# Editing a nanobody against a CBS domain-containing protein

The target, a CBS domain-containing protein from Rhodanobacteraceae: MQVHKLCTHQVVSVSPAASVTEAARLMRQRHVGMLVVVEQPNGERIPVGVLTDRDIVIQVVAPEVPCAQLRVDEVMTRDPATCSHDELLLDAVARMRTHGVRRLPVLNAKGGLCGLLSLDDIYGALGVYLQEMSRALVRGQVREMEARP

The starting nanobody, numbered sequentially along its chain: QVQLVETGGGLVQTGGSLRLSCKASGRTFSIYAMGWFRQAPGKERDFVAKISSRSGRTTYADSVKGRFTISRDNASNMVYLLMNNLKPEDTAVYYCAAIVGKAGVGRYPQWYDYWGQGTQVTVSS

This is the structural model for those sequences.
Amino acid sequence: MQVHKLCTHQVVSVSPAASVTEAARLMRQRHVGMLVVVEQPNGERIPVGVLTDRDIVIQVVAPEVPCAQLRVDEVMTRDPATCSHDELLLDAVARMRTHGVRRLPVLNAKGGLCGLLSLDDIYGALGVYLQEMSRALVRGQVREMEARP
Amino acid sequence: QVQLVETGGGLVQTGGSLRLSCKASGRTFSIYAMGWFRQAPGKERDFVAKISSRSGRTTYADSVKGRFTISRDNASNMVYLLMNNLKPEDTAVYYCAAIVGKAGVGRYPQWYDYWGQGTQVTVSS
């Protein structure tokens, strides 16, 4: 199974020059805990970082750093681990484990941002499979009971 | 706990060079990001440079970029600031500081958990 079949395709992103306050508002408005930080040198959205709500708590709120003029590029995690849209899902999951991350930005063939793969999405897909396998098991039992011995 | 002691300050002429040293004592030095700040009379404490704990990545204030170099020696628990092409505006008390946790680019003093007592650098014209 390739990454693009399970990833979220509408990825919330932000400029490195945006303020942390703007990023926090975007997280609230879009109901996400992470933003991919992108530059657009040639019209492609090139990931240069990631910013999470936890980054804001730990680096801004807890130390009481002045927030009003703080930019995303001053607190973001630079050079994030990424995956290709066409790579095997298990290879991307292994990369999450190796880098200690629960999400990977997904890149198209041009290196542009085209999705976000999360462990939550993967767990959701596995749950659907478990439900379908359970239904197949029950259906087999019903068919056996309906058949004349 | 970490104790930080700066040495190497002094008087130097414009265009000269000076190397500051910061000796860290206490718990494992290699896990701390380290930075230098400076404070001129009547001014706030300004960021100079930071060096990361794991990657060794460096960050510099724009005013010192290309002239100052931060480095560290984990074996001796030392952080250094090599200051070249010194200018009168570099005159200040220089402070070594340490971060235990995650911090941004390190330019805000609020990110730093431990501080030295400072060493005076005076650049004469």

All structures and effects on binding here are a model's predictions, presumably reasonable but never measured.

## Round 1: tyrosine in place of Arg107, threonine in place of Gln110

The variant scored far below the starting nanobody, which remained the parent sequence. In the binder's CDR3 loop, Arg107 had formed a salt bridge with target Glu74, while Gln110 had only grazed target residues Pro63 to Pro66. Neutral tyrosine cannot form that bridge, a plausible cost, but the model found no reliable pose to inspect.

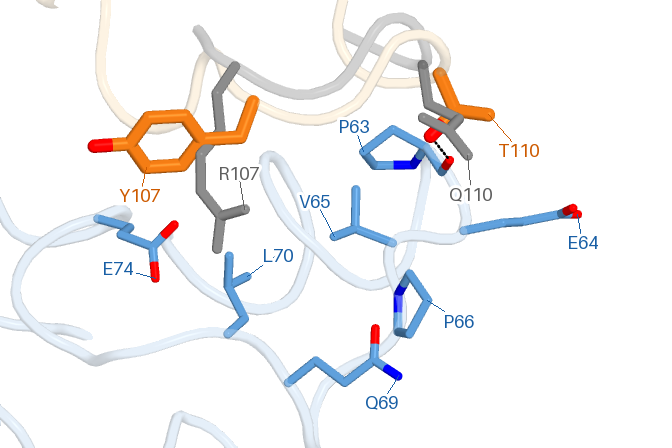
Tyr107 and Thr110 near target Pro63 to Pro66 and Glu74, with old side chains gray, new ones orange and target residues blue. Only one of the repeated predictions is pictured each time, with dashes for its possible hydrogen bonds; the text follows the consensus of the predictions, so the two can differ.

## Round 2: isoleucine in place of Gly104, lysine in place of Tyr108

Predicted affinity fell steeply, and the binder's position became uncertain. The backbone of Gly104 had hydrogen-bonded to target Gln59, and Tyr108 had rested on target Val65, Pro66 and Leu70. Branched isoleucine may have constrained the loop, while charged lysine seemed a poor partner for that nonpolar patch.

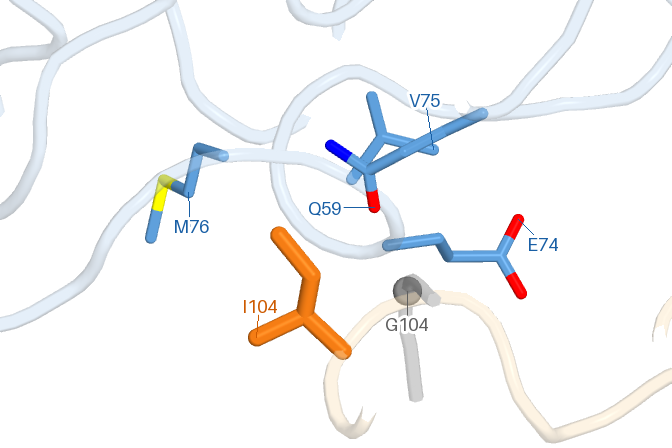
Ile104 laid onto the parent's pose, with target Gln59, Glu74, Val75 and Met76.

## Round 3: isoleucine in place of Gly104, alanine in place of Arg107

These edits were predicted to destabilize the complex severely. Alanine could not replace the salt bridge or packing of Arg107 against target Glu74. However, no dependable pose emerged, and Ile104 could also have been responsible.

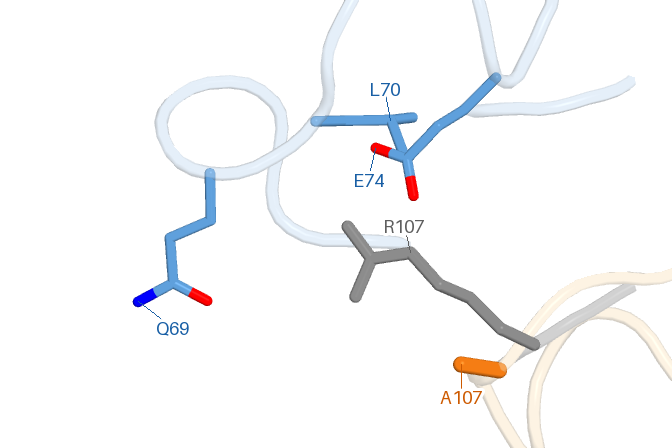
Alanine in place of Arg107, with target Gln69, Leu70 and Glu74.

## Round 4: asparagine in place of Val105, tyrosine in place of Gln110

The pair was computed to be highly unfavorable, with no trustworthy placement on the target. Val105 had packed against target Glu74 and shared a backbone hydrogen bond with it. Asparagine could in principle keep that bond, and Gln110 had made little contact, so the old contacts offered no clear explanation.

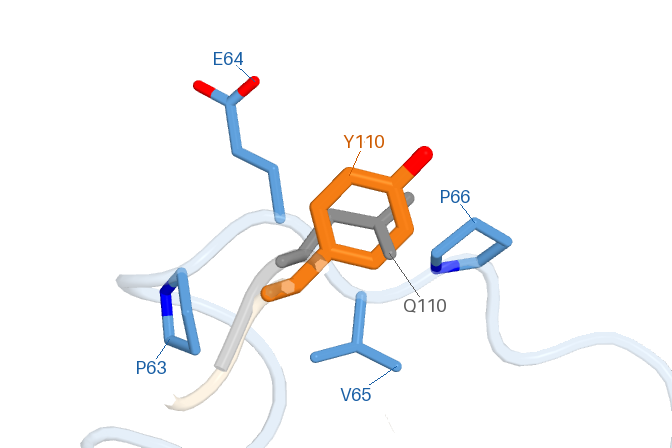
Tyrosine in place of Gln110, beside target Pro63 to Pro66.

## Round 5: aspartate in place of Ala103, glycine in place of Val105

Predicted affinity rose sharply, and this variant became the parent sequence. Ala103 had only brushed target Gln59, whereas Asp103 lay against target Arg78, whose positive charge probably suited it. Gly105 gave up valine's contacts, just skimming target Asp73 and Glu74.

Binder Lys102 traded its salt bridge with target Asp55 and hydrogen bond to Thr77 for hydrogen bonds to target Gln59 and the Glu74 backbone. Gly104 lost its bond to target Gln59. The loop may have settled more comfortably, though neither edit could be credited alone.

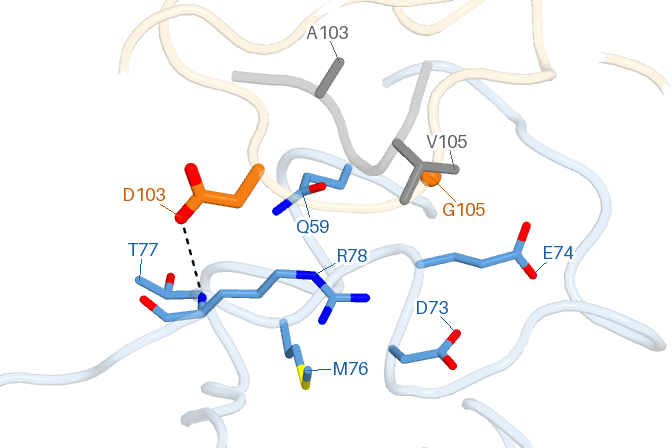
Asp103 and Gly105, with target Gln59, Asp73, Glu74 and Arg78.

## Round 6: glutamate in place of Gly105, tyrosine in place of Gln110

This combination was predicted to diminish binding greatly and yielded no reliable pose. Glutamate put a negative charge where glycine had approached the acidic target residues Asp73 and Glu74, possibly causing repulsion. Gln110 had by now packed against target Pro63, where a ring may have fitted poorly.

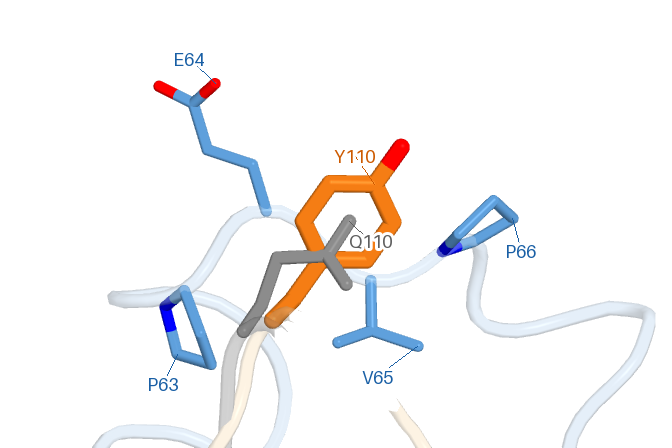
Tyrosine in place of Gln110, next to target Pro63 to Pro66.

## Round 7: asparagine in place of Tyr32, valine in place of Gly101

The variant scored above the parent sequence and replaced it. Position 32, in CDR1, made no lasting target contact with either side chain, and Val101 gained only a glancing one with target Ile58. The benefit therefore looked indirect. Binder Arg57, in CDR2, picked up packing against target Arg78 and a salt bridge with Asp79. Lys102 recovered its bridge to target Asp55 while losing the hydrogen bonds gained in round 5.

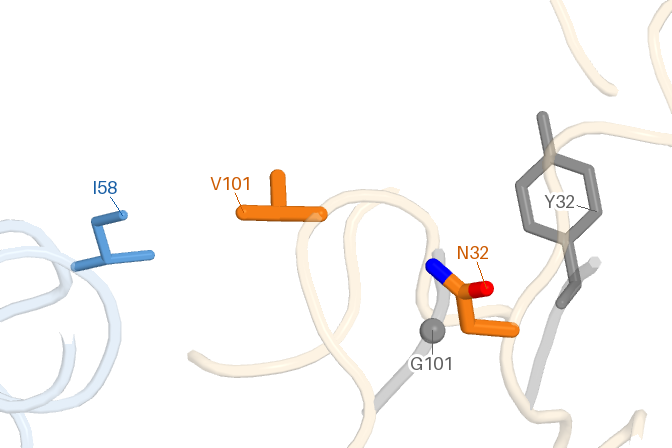
Asn32 and Val101 with target Ile58, the old binder laid onto the new pose.

## Round 8: tyrosine in place of Arg107, phenylalanine in place of Tyr108

A large drop in predicted affinity followed, and the pose became uncertain. Arg107 had been holding both target Glu74 and the Gln69 backbone. Phenylalanine retained a ring that could cover target Val65, Pro66 and Leu70, making arginine's removal the likelier cause, although the lost hydroxyl might have mattered.

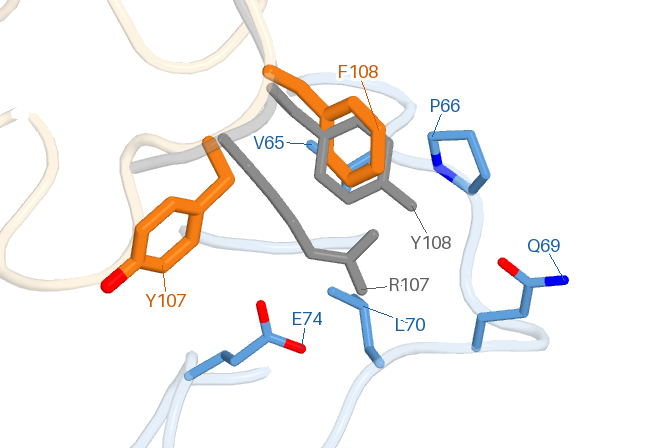
Tyr107 and Phe108 laid onto the parent's pose, with target Val65, Pro66, Leu70 and Glu74.

## Round 9: serine in place of Gly104, phenylalanine in place of Gln110

The edits were computed to be strongly unfavorable, and the model could not place the binder with confidence. Gly104 had lightly touched target Gln59 and Glu74, and Gln110 had leaned on target Pro63. Even small serine may have restricted a backbone that needed glycine's freedom, or the ring may have disturbed the Pro63 contact.

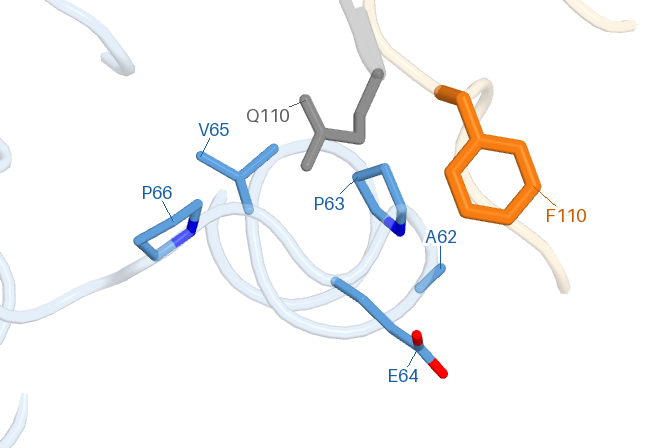
Phe110 laid onto the parent's pose, beside target Ala62 to Pro66.

## Round 10: tyrosine in place of both Gly104 and Arg107

This variant scored far below the parent sequence and lacked a credible pose. One ring added bulk where glycine had skirted target Gln59 and Glu74, and the other removed the charge paired with Glu74. Either could have unseated the loop.

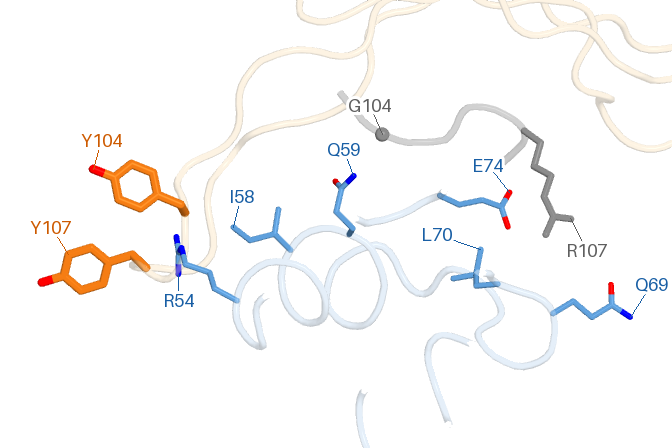
Tyr104 and Tyr107 laid onto the parent's pose, with target Ile58, Gln59, Gln69 and Glu74.

## Round 11: serine in place of Arg57, lysine in place of Arg107

Predicted affinity fell, though less drastically than in the other setbacks so far. Ser57 lost arginine's contacts with target Arg78 and Asp79. Lys107 kept the salt bridge with target Glu74, despite remaining near the positive target Arg71, but dropped the hydrogen bond to the Gln69 backbone. The retained charge may have limited the damage.

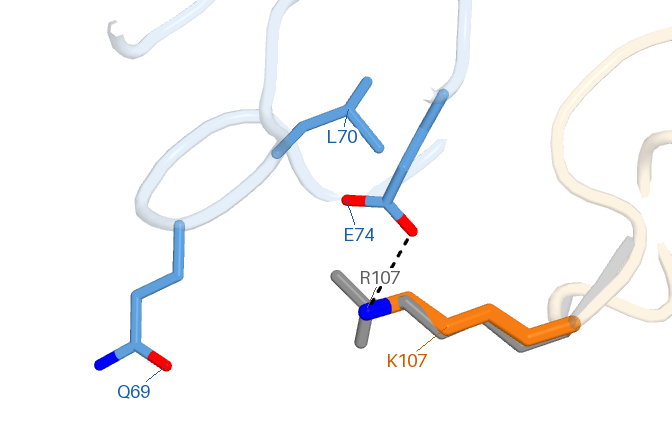
Lysine in place of Arg107, with target Gln69, Leu70 and Glu74.

## Round 12: glycine in place of Ile99, aspartate in place of Val100

The pair was predicted to stabilize the complex and was carried into the parent sequence. Neither old residue had steadily touched the target, nor did Gly99, and Asp100 merely grazed target Ile58 and Gln59. Elsewhere, Lys102 gained packing against target Val75, and Trp111 exchanged its packing on target Gln59 for an additional hydrogen bond to it. Arg57 lost its bridge to target Asp79. The edits probably worked by adjusting the shape of CDR3.

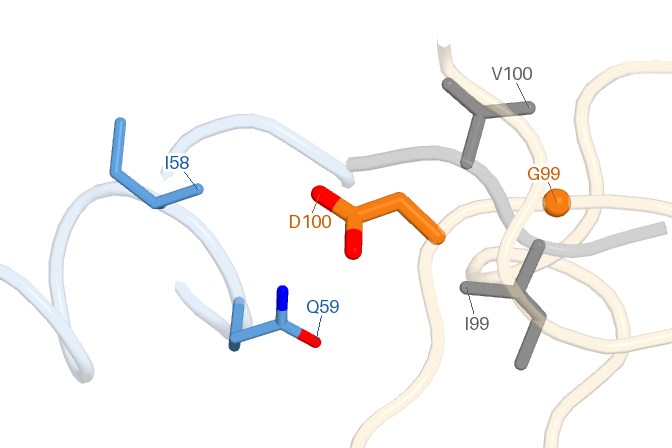
Gly99 and Asp100, with target Ile58 and Gln59.

## Round 13: glutamate in place of Lys102, isoleucine in place of Arg107

Together these were predicted to diminish binding sharply, leaving no dependable pose. Lys102 had paired with target Asp55, hydrogen-bonded to Thr77 and packed against Gln59 and Val75. Glutamate would probably repel Asp55, and isoleucine could not pair with target Glu74, so both salt bridges were forfeited at once.

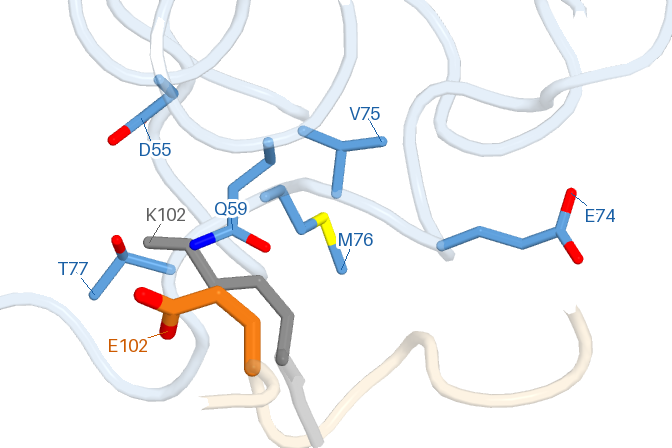
Glutamate in place of Lys102, with target Asp55, Gln59, Val75 and Thr77.

## Round 14: arginine in place of Gly104, asparagine in place of Gly105

The result scored far below the parent sequence. Where Gly104 had made only faint contact, Arg104 pressed against target Arg78, bringing like charges together. Asn105 hydrogen-bonded to the backbone of target Glu74, as glycine had, and added packing there. However, Lys102 lost its hydrogen bond to target Thr77 and Trp111 lost one to Gln59, suggesting that the larger side chains displaced more useful contacts.

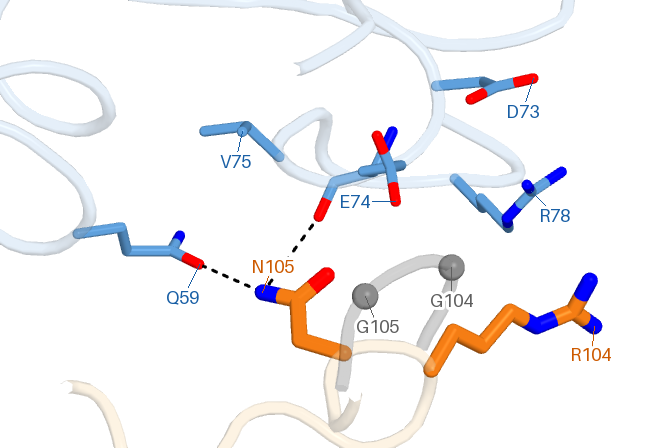
Arg104 and Asn105, with target Gln59, Glu74 and Arg78.

## Round 15: glutamate in place of Asp103, arginine in place of Trp111

These edits were predicted to destabilize the complex substantially. Glu103 brushed target Arg78 much as aspartate had. Arg111 kept contacts with target Gln59 and Val65 and reached the Glu74 backbone, but lost tryptophan's packing on Leu70 and its bond to the Gln59 backbone. Lys102 also stopped packing on target Val75. Removing the broad ring from a nonpolar patch seemed the likelier cost.

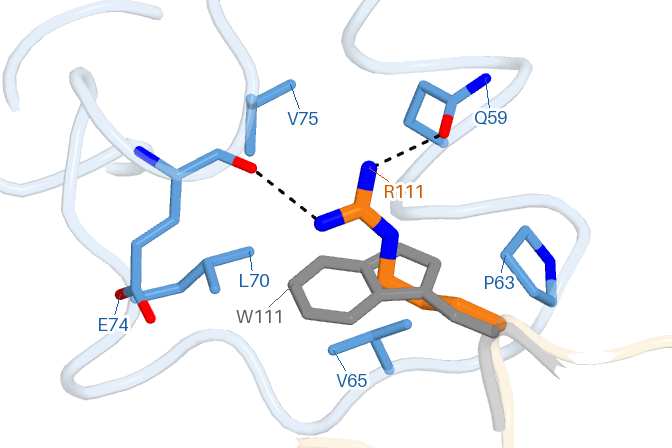
Arginine in place of Trp111, with target Gln59, Val65, Leu70 and Glu74.

## Round 16: threonine in place of Asp100, alanine in place of Asp103

Predicted affinity fell a long way, although both aspartates had been only marginal contacts. Thr100 no longer reached target Ile58 or Gln59, and Ala103 grazed target Met76 instead of Arg78. Lys102 lost its packing on target Gln59 and Val75, and Trp111 lost a hydrogen bond to Gln59. One or both aspartates may have helped position these neighbors.

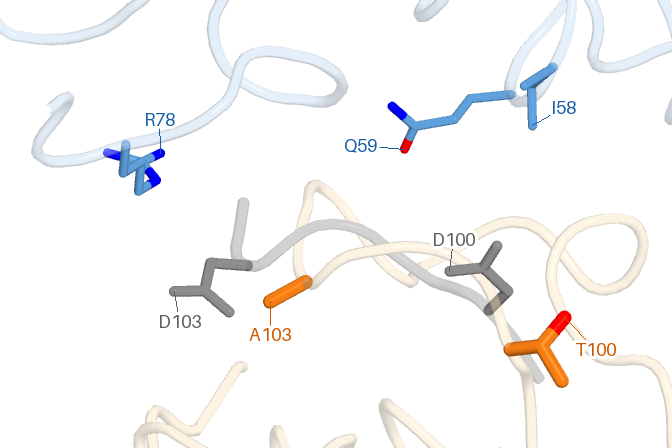
Thr100 and Ala103, with target Ile58, Gln59 and Arg78.

## Round 17: phenylalanine in place of Val101, proline in place of Arg107

The combination was computed to be very unfavorable, and no reliable pose was found. Phenylalanine added bulk where valine had just reached target Gln59. Proline could reproduce neither of arginine's bonds, to target Glu74 and the Gln69 backbone, and may also have distorted the loop.

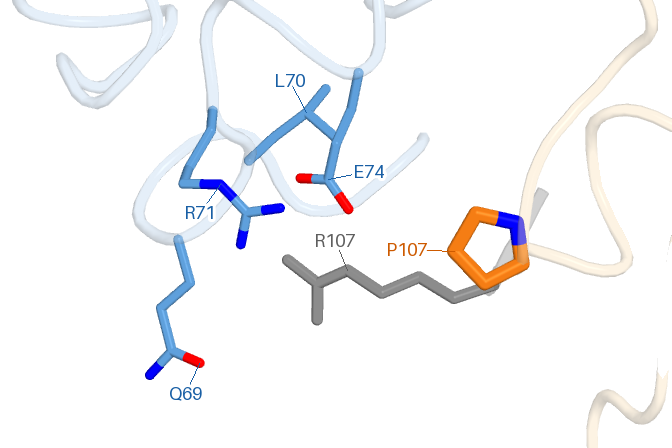
Proline in place of Arg107, with target Gln69, Leu70, Arg71 and Glu74.

## The edits carried forward

The best design came from round 12 and combined Asn32, Gly99, Asp100, Val101, Asp103 and Gly105. It scored far above the start, with a confidently modelled interface.

Its sequence: QVQLVETGGGLVQTGGSLRLSCKASGRTFSINAMGWFRQAPGKERDFVAKISSRSGRTTYADSVKGRFTISRDNASNMVYLLMNNLKPEDTAVYYCAAGDVKDGGGRYPQWYDYWGQGTQVTVSS

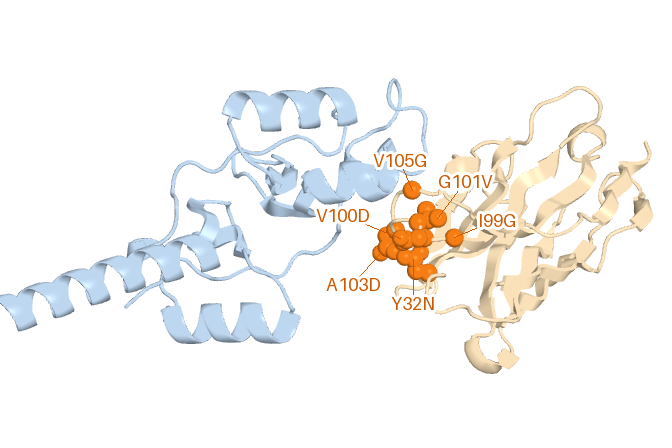
The final complex, with the target pale blue, the binder pale orange and side chains differing from the start as orange spheres.

## What this target wants from a binder

The predictions favored an interface carried by CDR3, with two positive side chains: Lys102 facing target Asp55 and Arg107 facing target Glu74. They also favored the rings of Tyr108 and Trp111 over the target's nonpolar Val65, Pro66 and Leu70 patch, with Trp111 hydrogen-bonding to target Gln59. Gln110 against target Pro63 and Val65, and Arg57 against target Arg78, completed the site.

Gains came from editing around these anchors. The preferred loop had aspartates at binder positions 100 and 103 and glycines at 104 and 105, the latter bonding backbone to backbone with target Glu74.

The predictions disfavored neutral residues at binder position 107, charge reversal at 102, charged replacements for the two rings, any tested side chain at 104 and aromatics at 110. Because every round combined two edits, these preferences remained inferences about the individual positions.